An exposed phenylalanine, set on a strand between two arginines, marks the site addressed here on the cytotoxic domain protein of Carbonactinospora thermoautotrophica. A 65-residue helical minibinder was varied against this surface, each variant being made from the best design so far, termed the parent sequence. Binding was never measured, and all structures and outcomes were computed predictions.

Target sequence: MVLDDEPPAEAEPKKERVKPDCTKADAKFWKSPRPFRGKYKADGERVYYWDYTHNDLEVFDMNGKHLGSAHPDTGEMIKGPKGYRIRL

Starting binder sequence: SWARNKRAFARLYPLLTPEERAEYERMVARGLRENPGLSKEDREDYPYIEFMRMIHKVKKRRAAQ

Backbone model:
Amino acid sequence: MVLDDEPPAEAEPKKERVKPDCTKADAKFWKSPRPFRGKYKADGERVYYWDYTHNDLEVFDMNGKHLGSAHPDTGEMIKGPKGYRIRL
Amino acid sequence: SWARNKRAFARLYPLLTPEERAEYERMVARGLRENPGLSKEDREDYPYIEFMRMIHKVKKRRAAQ
Repeated sequence: MVLDDEPPAEAEPKKERVKPDCTKADAKFWKSPRPFRGKYKADGERVYYWDYTHNDLEVFDMNGKHLGSAHPDTGEMIKGPKGYRIRL
Repeated sequence: SWARNKRAFARLYPLLTPEERAEYERMVARGLRENPGLSKEDREDYPYIEFMRMIHKVKKRRAAQ
């Protein structure tokens, strides 16, 4: 039998380029943090903001330092930090 | 989870100085004032979220000393 590794199923390179397609109303992870300081939500470890342009969550530490972006349905980080801070 | 945040509060709040506690209370009061539309449950949870923010601030300050 010719070497046929397992198929490269749902390729992962899409993490950085794929726009999440969940809605704000249905995103499972987005439901868990609580409203925090206006347009943000927080869970005591991180602060989240819904980015309508990319349809993902901007993620910050509790001091306001940008940590990256997360998938709204899973909470998994899909983009890295951009080196900026918000004032909370 | 919220239980974790409450346990953190019980453990760490006594370790704050009086000045740090006063700052924390001002943070909570400001946050609640700026966000008046919170549900009852969210208003009850809000102090614990702000507490974690205060703890991160204190840790950063003490590490810089």

With the swap H56W, predicted affinity for the target fell sharply. His56, on the binder's third helix, had rested against target Met62, whereas the tryptophan variant could not be placed reliably. The indole may have been too bulky for this edge of the site.

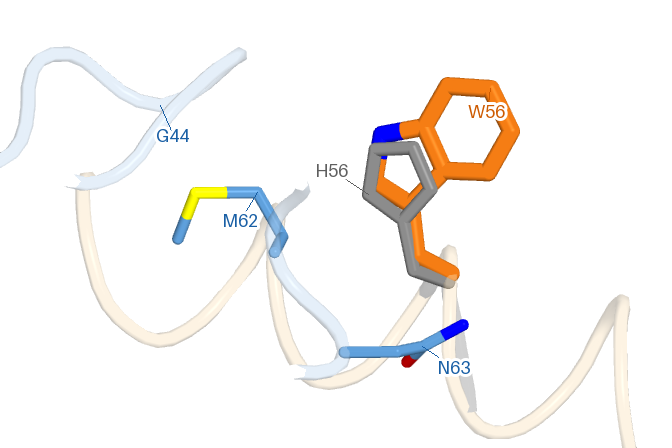
H56W on the parent's pose near target Gly44, Met62 and Asn63, with the old side chain gray, the new one orange and target residues blue. Here and below, any dashes link polar atoms that lie close in one sampled model; some don't hold up in repeat predictions, and the text doesn't count them.

Relative to the parent sequence, D42E seemed to leave modelled complex formation unaffected. The longer acid in helix 3 still touched target Pro35 but lost the salt bridge to target Arg34. Small adjustments elsewhere, including a hydrogen bond from binder Arg53 to the target's Leu88 backbone, may have compensated. The swap was not retained.

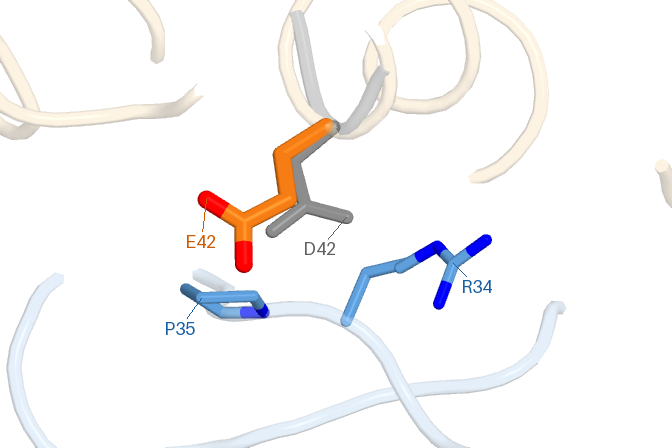
D42E beside target Arg34 and Pro35.

Where E50K was made, expected affinity dropped steeply. Glu50 in helix 3 had lain against target Phe36 and paired with target Arg37; with lysine, no dependable complex emerged. Reversing the charge probably turned an attraction into a repulsion.

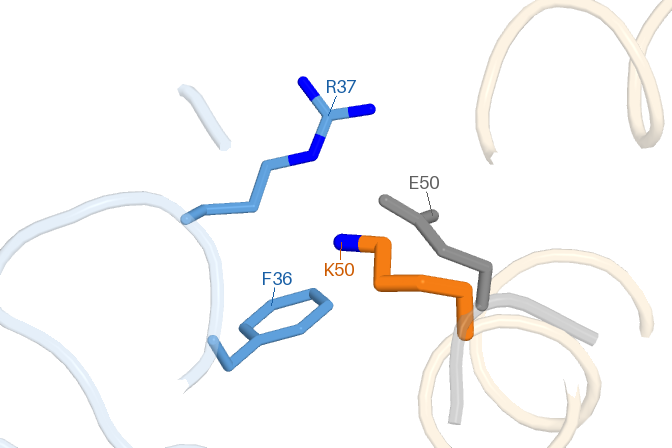
E50K on the parent's pose, with target Phe36 and Arg37.

The W2F variant was compared with the parent sequence, and its predicted binding was judged better. Both rings, at the start of helix 1, leaned on target Arg34, so the contacts did not explain the gain. This variant became the parent sequence.

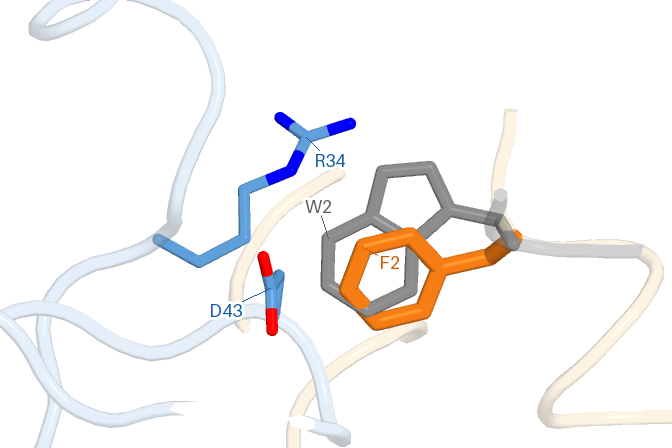
W2F beside target Arg34 and Asp43.

The next swap, E41R, was predicted to hurt binding severely. Glu41 in helix 3 had touched target Arg34 and formed a salt bridge with it, while the variant found no well-defined position. In this parent, exchanging that pairing for two neighboring positive charges was apparently too costly.

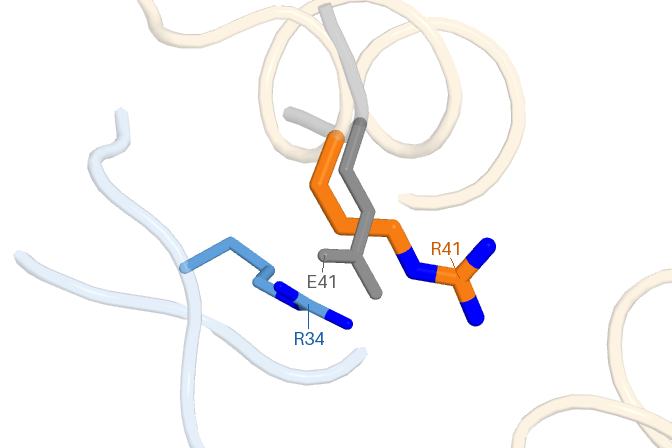
E41R on the parent's pose, with target Arg34.

The computed outcome of H56N was a much less stable complex. The binder's histidine had contacted target Met62 and Asn63, and with asparagine the docking became uncertain. Since a smaller residue fared as badly as tryptophan, the particular shape and polarity of the imidazole seemed to matter.

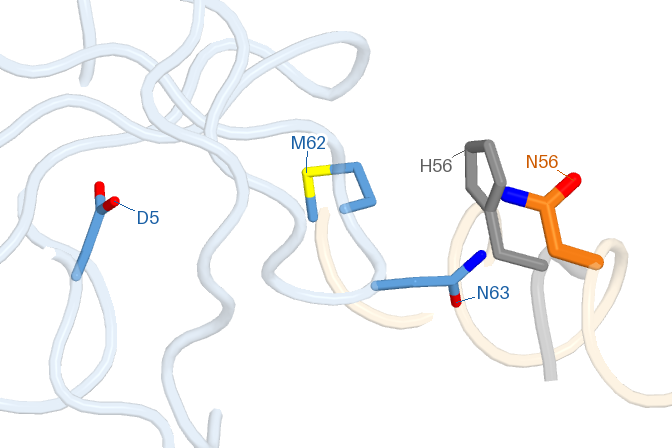
H56N with target Asp5, Met62 and Asn63.

With R53V+K59W+R62Y, affinity was expected to decrease greatly. Of these helix 3 residues, only Arg53 had engaged the target, touching its Leu88 and lying near its Arg37. No trustworthy arrangement was obtained for the variant, and the loss could not be assigned to any one swap.

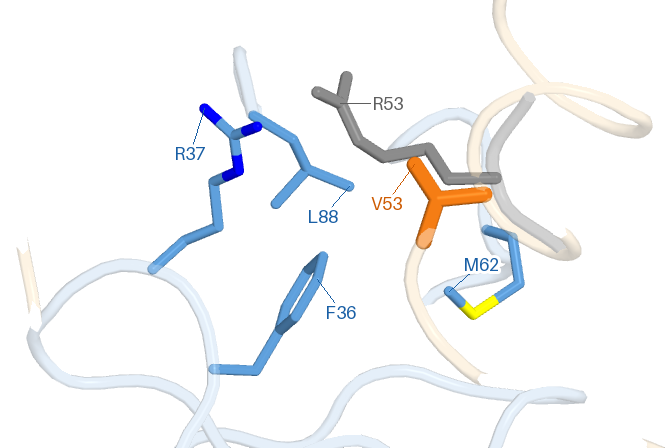
R53V on the parent's pose, with target Phe36, Arg37, Met62 and Leu88.

Against the parent sequence, L12V appeared to make little difference to predicted complex formation. Neither side chain at this helix 1 position made lasting contact with the target, consistent with a neutral exchange of aliphatic residues. Leucine was kept.

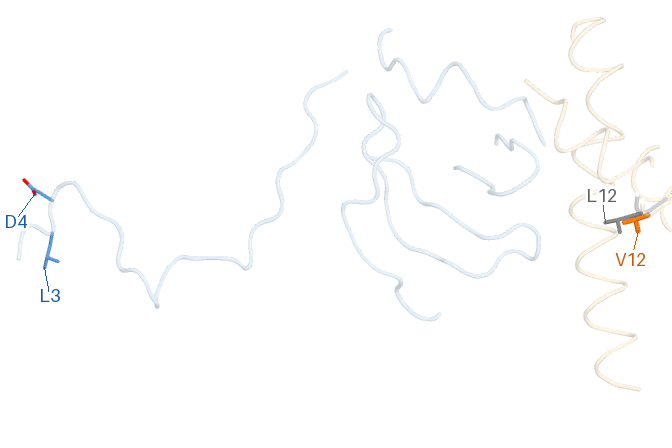
L12V with target Leu3 and Asp4.

Where L38Y+E41H+D42S was introduced, modelled affinity fell a long way. The binder's loop residue Leu38 and nearby Asp42 had both met target Pro35, and its Glu41 and Asp42 had formed salt bridges with target Arg34. The variant lacked a credible binding mode. Removing both acids was a plausible cause, although the tyrosine could have contributed.

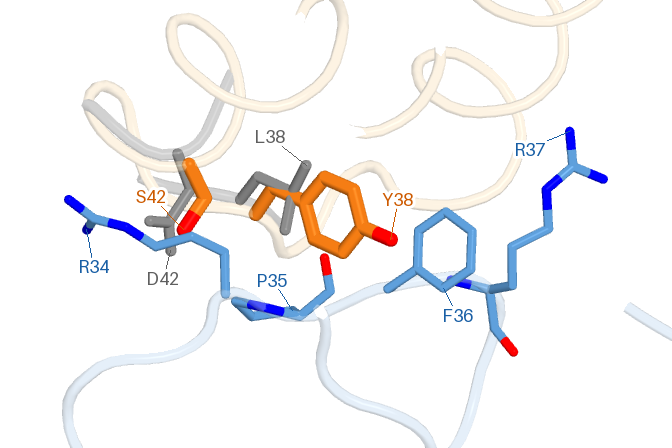
D42S and L38Y on the parent's pose, with target Arg34, Pro35, Phe36 and Arg37.

The R62F variant was judged far worse than the parent sequence in predicted binding. Arg62, near the binder's C-terminus, had no persistent target partner, yet its replacement left the complex poorly defined. The contacts offered no explanation, but the result cautioned against blaming R53V alone for the earlier triple variant, which also put a ring here.

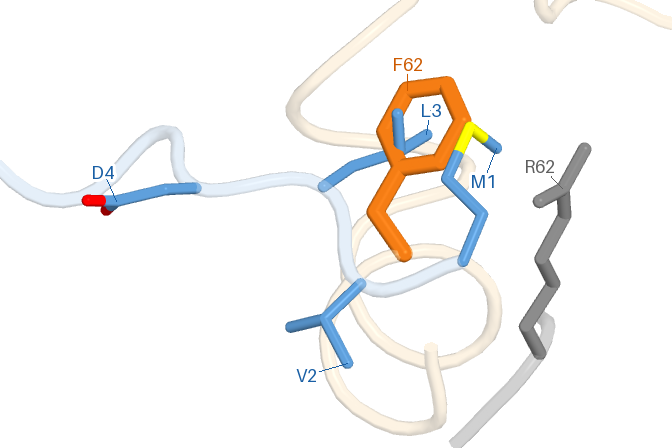
R62F on the parent's pose, with target Met1, Val2, Leu3 and Asp4.

The combination R4W+N5R+I55N was computed to harm binding badly. In helix 1, Arg4 had formed a salt bridge with target Glu45, and Asn5 a hydrogen bond to the backbone of target Asp43; binder Ile55 had no regular target contact. The variant could not be docked with confidence, perhaps because both polar anchors were replaced, though the swaps were not separated.

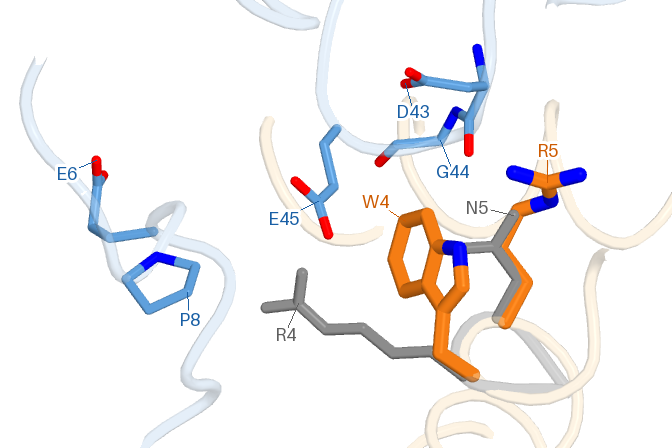
R4W and N5R on the parent's pose, near target Asp43, Gly44 and Glu45.

The predicted outcome of R30M was a much more stable complex. Arg30 in helix 2 had sat close to target Arg37, whereas methionine made no sustained contact, suggesting that the benefit came from relieving repulsion. Binder Arg53 also gained hydrogen bonds to the target's Met62 backbone and Asn63, while the backbone of binder Met27 lost one to target Arg37. The swap was carried forward alongside W2F.

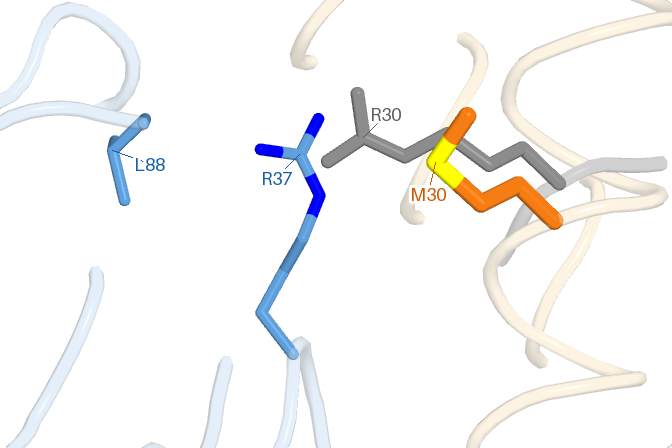
R30M with target Arg37 and Leu88.

With M27I+E41R+R53F, affinity was predicted to increase, and this variant became the parent sequence. Binder Arg53 had lain among target Phe36, Met62 and Leu88, with its charge near target Arg37. Phenylalanine gave up the arginine's hydrogen bonds but kept those nonpolar neighbors and also reached target Ala42, Gly44 and Val47. Binder Ile27 stayed clear of the target, which methionine had only grazed.

Binder Arg41 hydrogen-bonded to the backbone of target Lys31, although it lay beside the like charge of target Arg34, which lost its salt bridges to binder positions 41 and 42. Because E41R alone had been damaging in an earlier parent, its cost probably depended on context. A better-filled hydrophobic patch may have offset it here, but no variant isolated R53F.

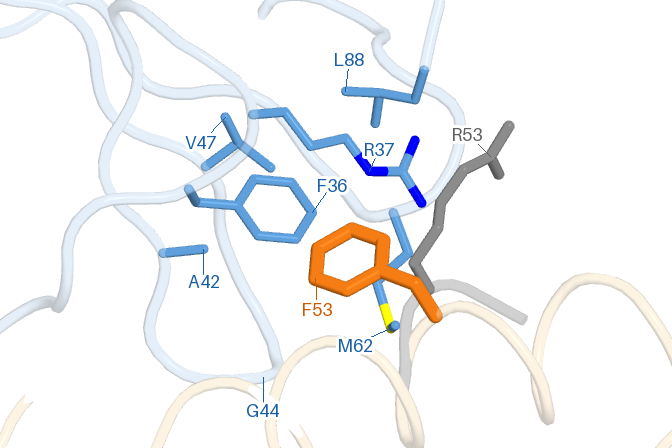
R53F among target Phe36, Arg37, Ala42, Gly44, Val47, Met62 and Leu88.

Relative to this parent sequence, I49L seemed to disfavor modelled complex formation strongly. Ile49 in helix 3 had fitted against target Arg34, Phe36, Ala42 and Asp43. With leucine the binder shifted, bringing this position to target Lys39 and Tyr40 and breaking contacts made by binder Phe2 and Arg41. As the two residues are isomers, the fit likely depended on where the side chain branched.

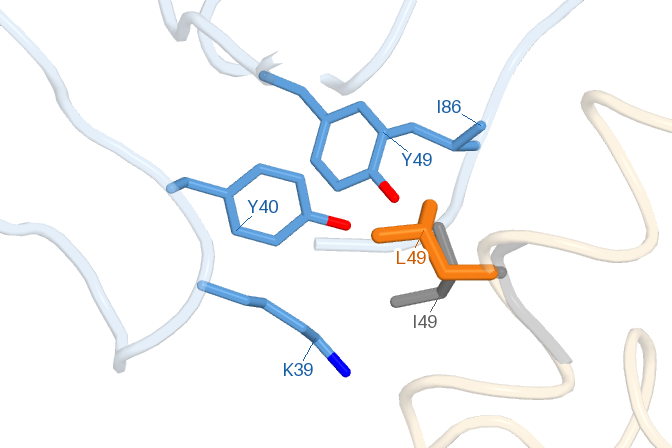
I49L in the new pose, with target Lys39, Tyr40, Tyr49 and Ile86.

Where R4Y+R41W+H56F was made, computed affinity declined markedly. Binder Tyr4 and Trp41 no longer engaged the target, forfeiting the salt bridge to its Glu45 and the hydrogen bond to its Lys31. Binder Phe56 touched target Met62 and Asn63 but could not hydrogen-bond as histidine had. Together these losses presumably outweighed a restored salt bridge between binder Asp42 and target Arg34.

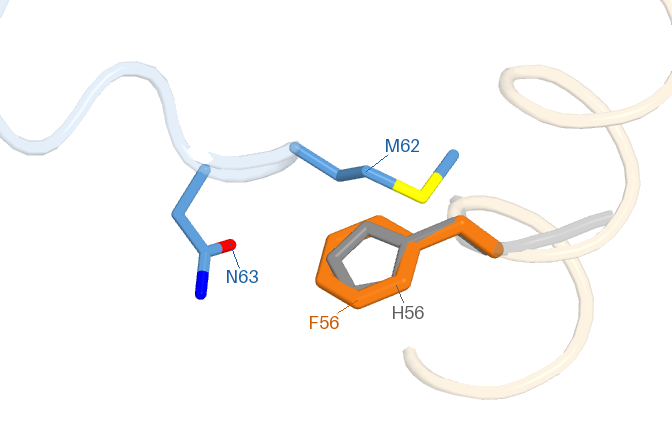
H56F beside target Met62 and Asn63.

Set against the parent sequence, the K60A variant was judged worse in predicted binding. Lys60, late in helix 3, had donated a hydrogen bond to target Asn63, which alanine could not do. Binder Phe2 also lost touch with target Ser32, and binder Phe53 with target Ala42, suggesting a wider loosening.

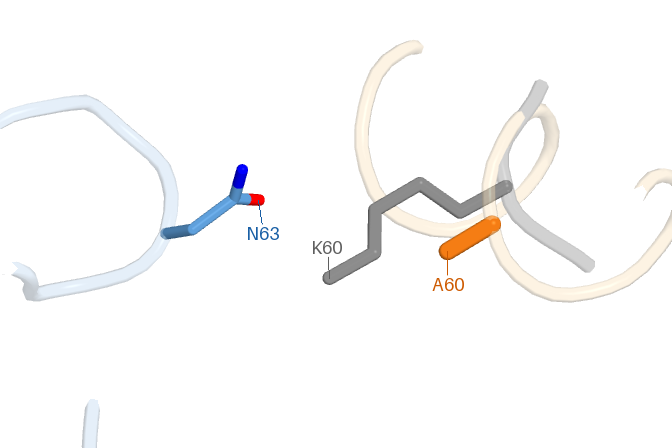
K60A beside target Asn63.

Y46L, in turn, was not expected to change binding appreciably. Tyr46 in helix 3 had rested on target Phe36, whereas leucine only brushed target Pro35. The lost contact was perhaps dispensable because other binder residues also covered that ring. The parent sequence was retained.

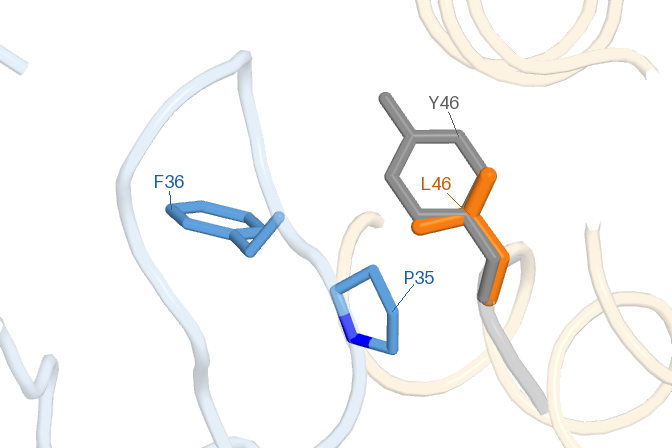
Y46L with target Pro35 and Phe36.

The modelled outcome of H56M was a severe destabilization of the complex. Binder His56 had combined contact with target Met62 and a hydrogen bond to target Asn63, and the methionine variant had no reliable placement. A flexible nonpolar chain apparently could not stand in for a compact polar ring.

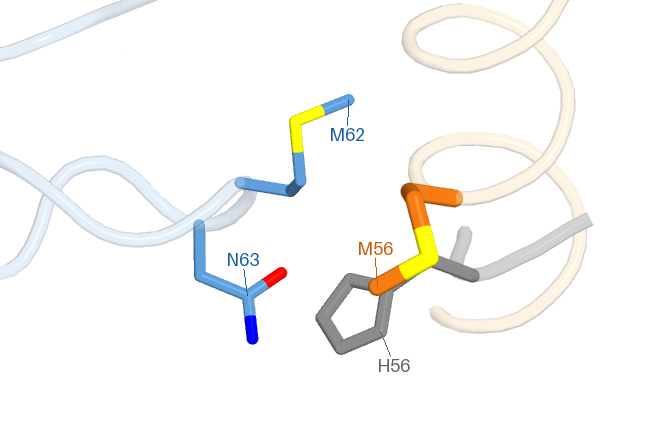
H56M on the parent's pose, with target Met62 and Asn63.

The best design overall carried W2F+M27I+R30M+E41R+R53F. Its predicted binding ranked far above that of the start, and its interface was modelled with confidence.

Final binder sequence: SFARNKRAFARLYPLLTPEERAEYERIVAMGLRENPGLSKRDREDYPYIEFMFMIHKVKKRRAAQ

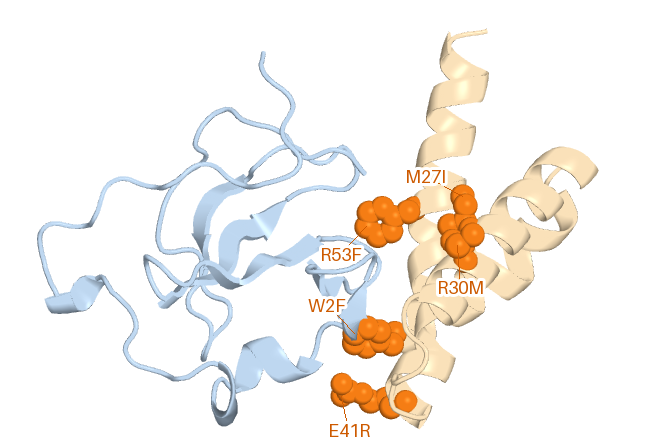
The whole final complex, with the target pale blue, the binder pale orange and side chains that differ from the start as orange spheres.

Taken together, the predictions favored an interface carried by the binder's third helix. At its center, β-branched Ile49 and aromatic Phe53 covered the patch around target Phe36, flanked by the binder acids Asp45 and Glu50, which paired with target Arg34 and Arg37, respectively. Further along, the target's Met62–Asn63 loop was best served by histidine at binder position 56 and a hydrogen-bonding lysine at 60. In helix 1, phenylalanine was preferred to tryptophan at position 2, while Arg4 and Asn5 supplied polar contacts that were only tested in combination. Binder positions 12, 42 and 46 tolerated the single swaps tried.

The predictions argued against positive charge near target Arg37, most clearly at binder position 30, where a neutral residue did better, and at 50, where the acid did. They also disfavored leucine at binder position 49, every replacement tried at 56, an aromatic ring at 62, and reversing the charge at 41 without accompanying changes.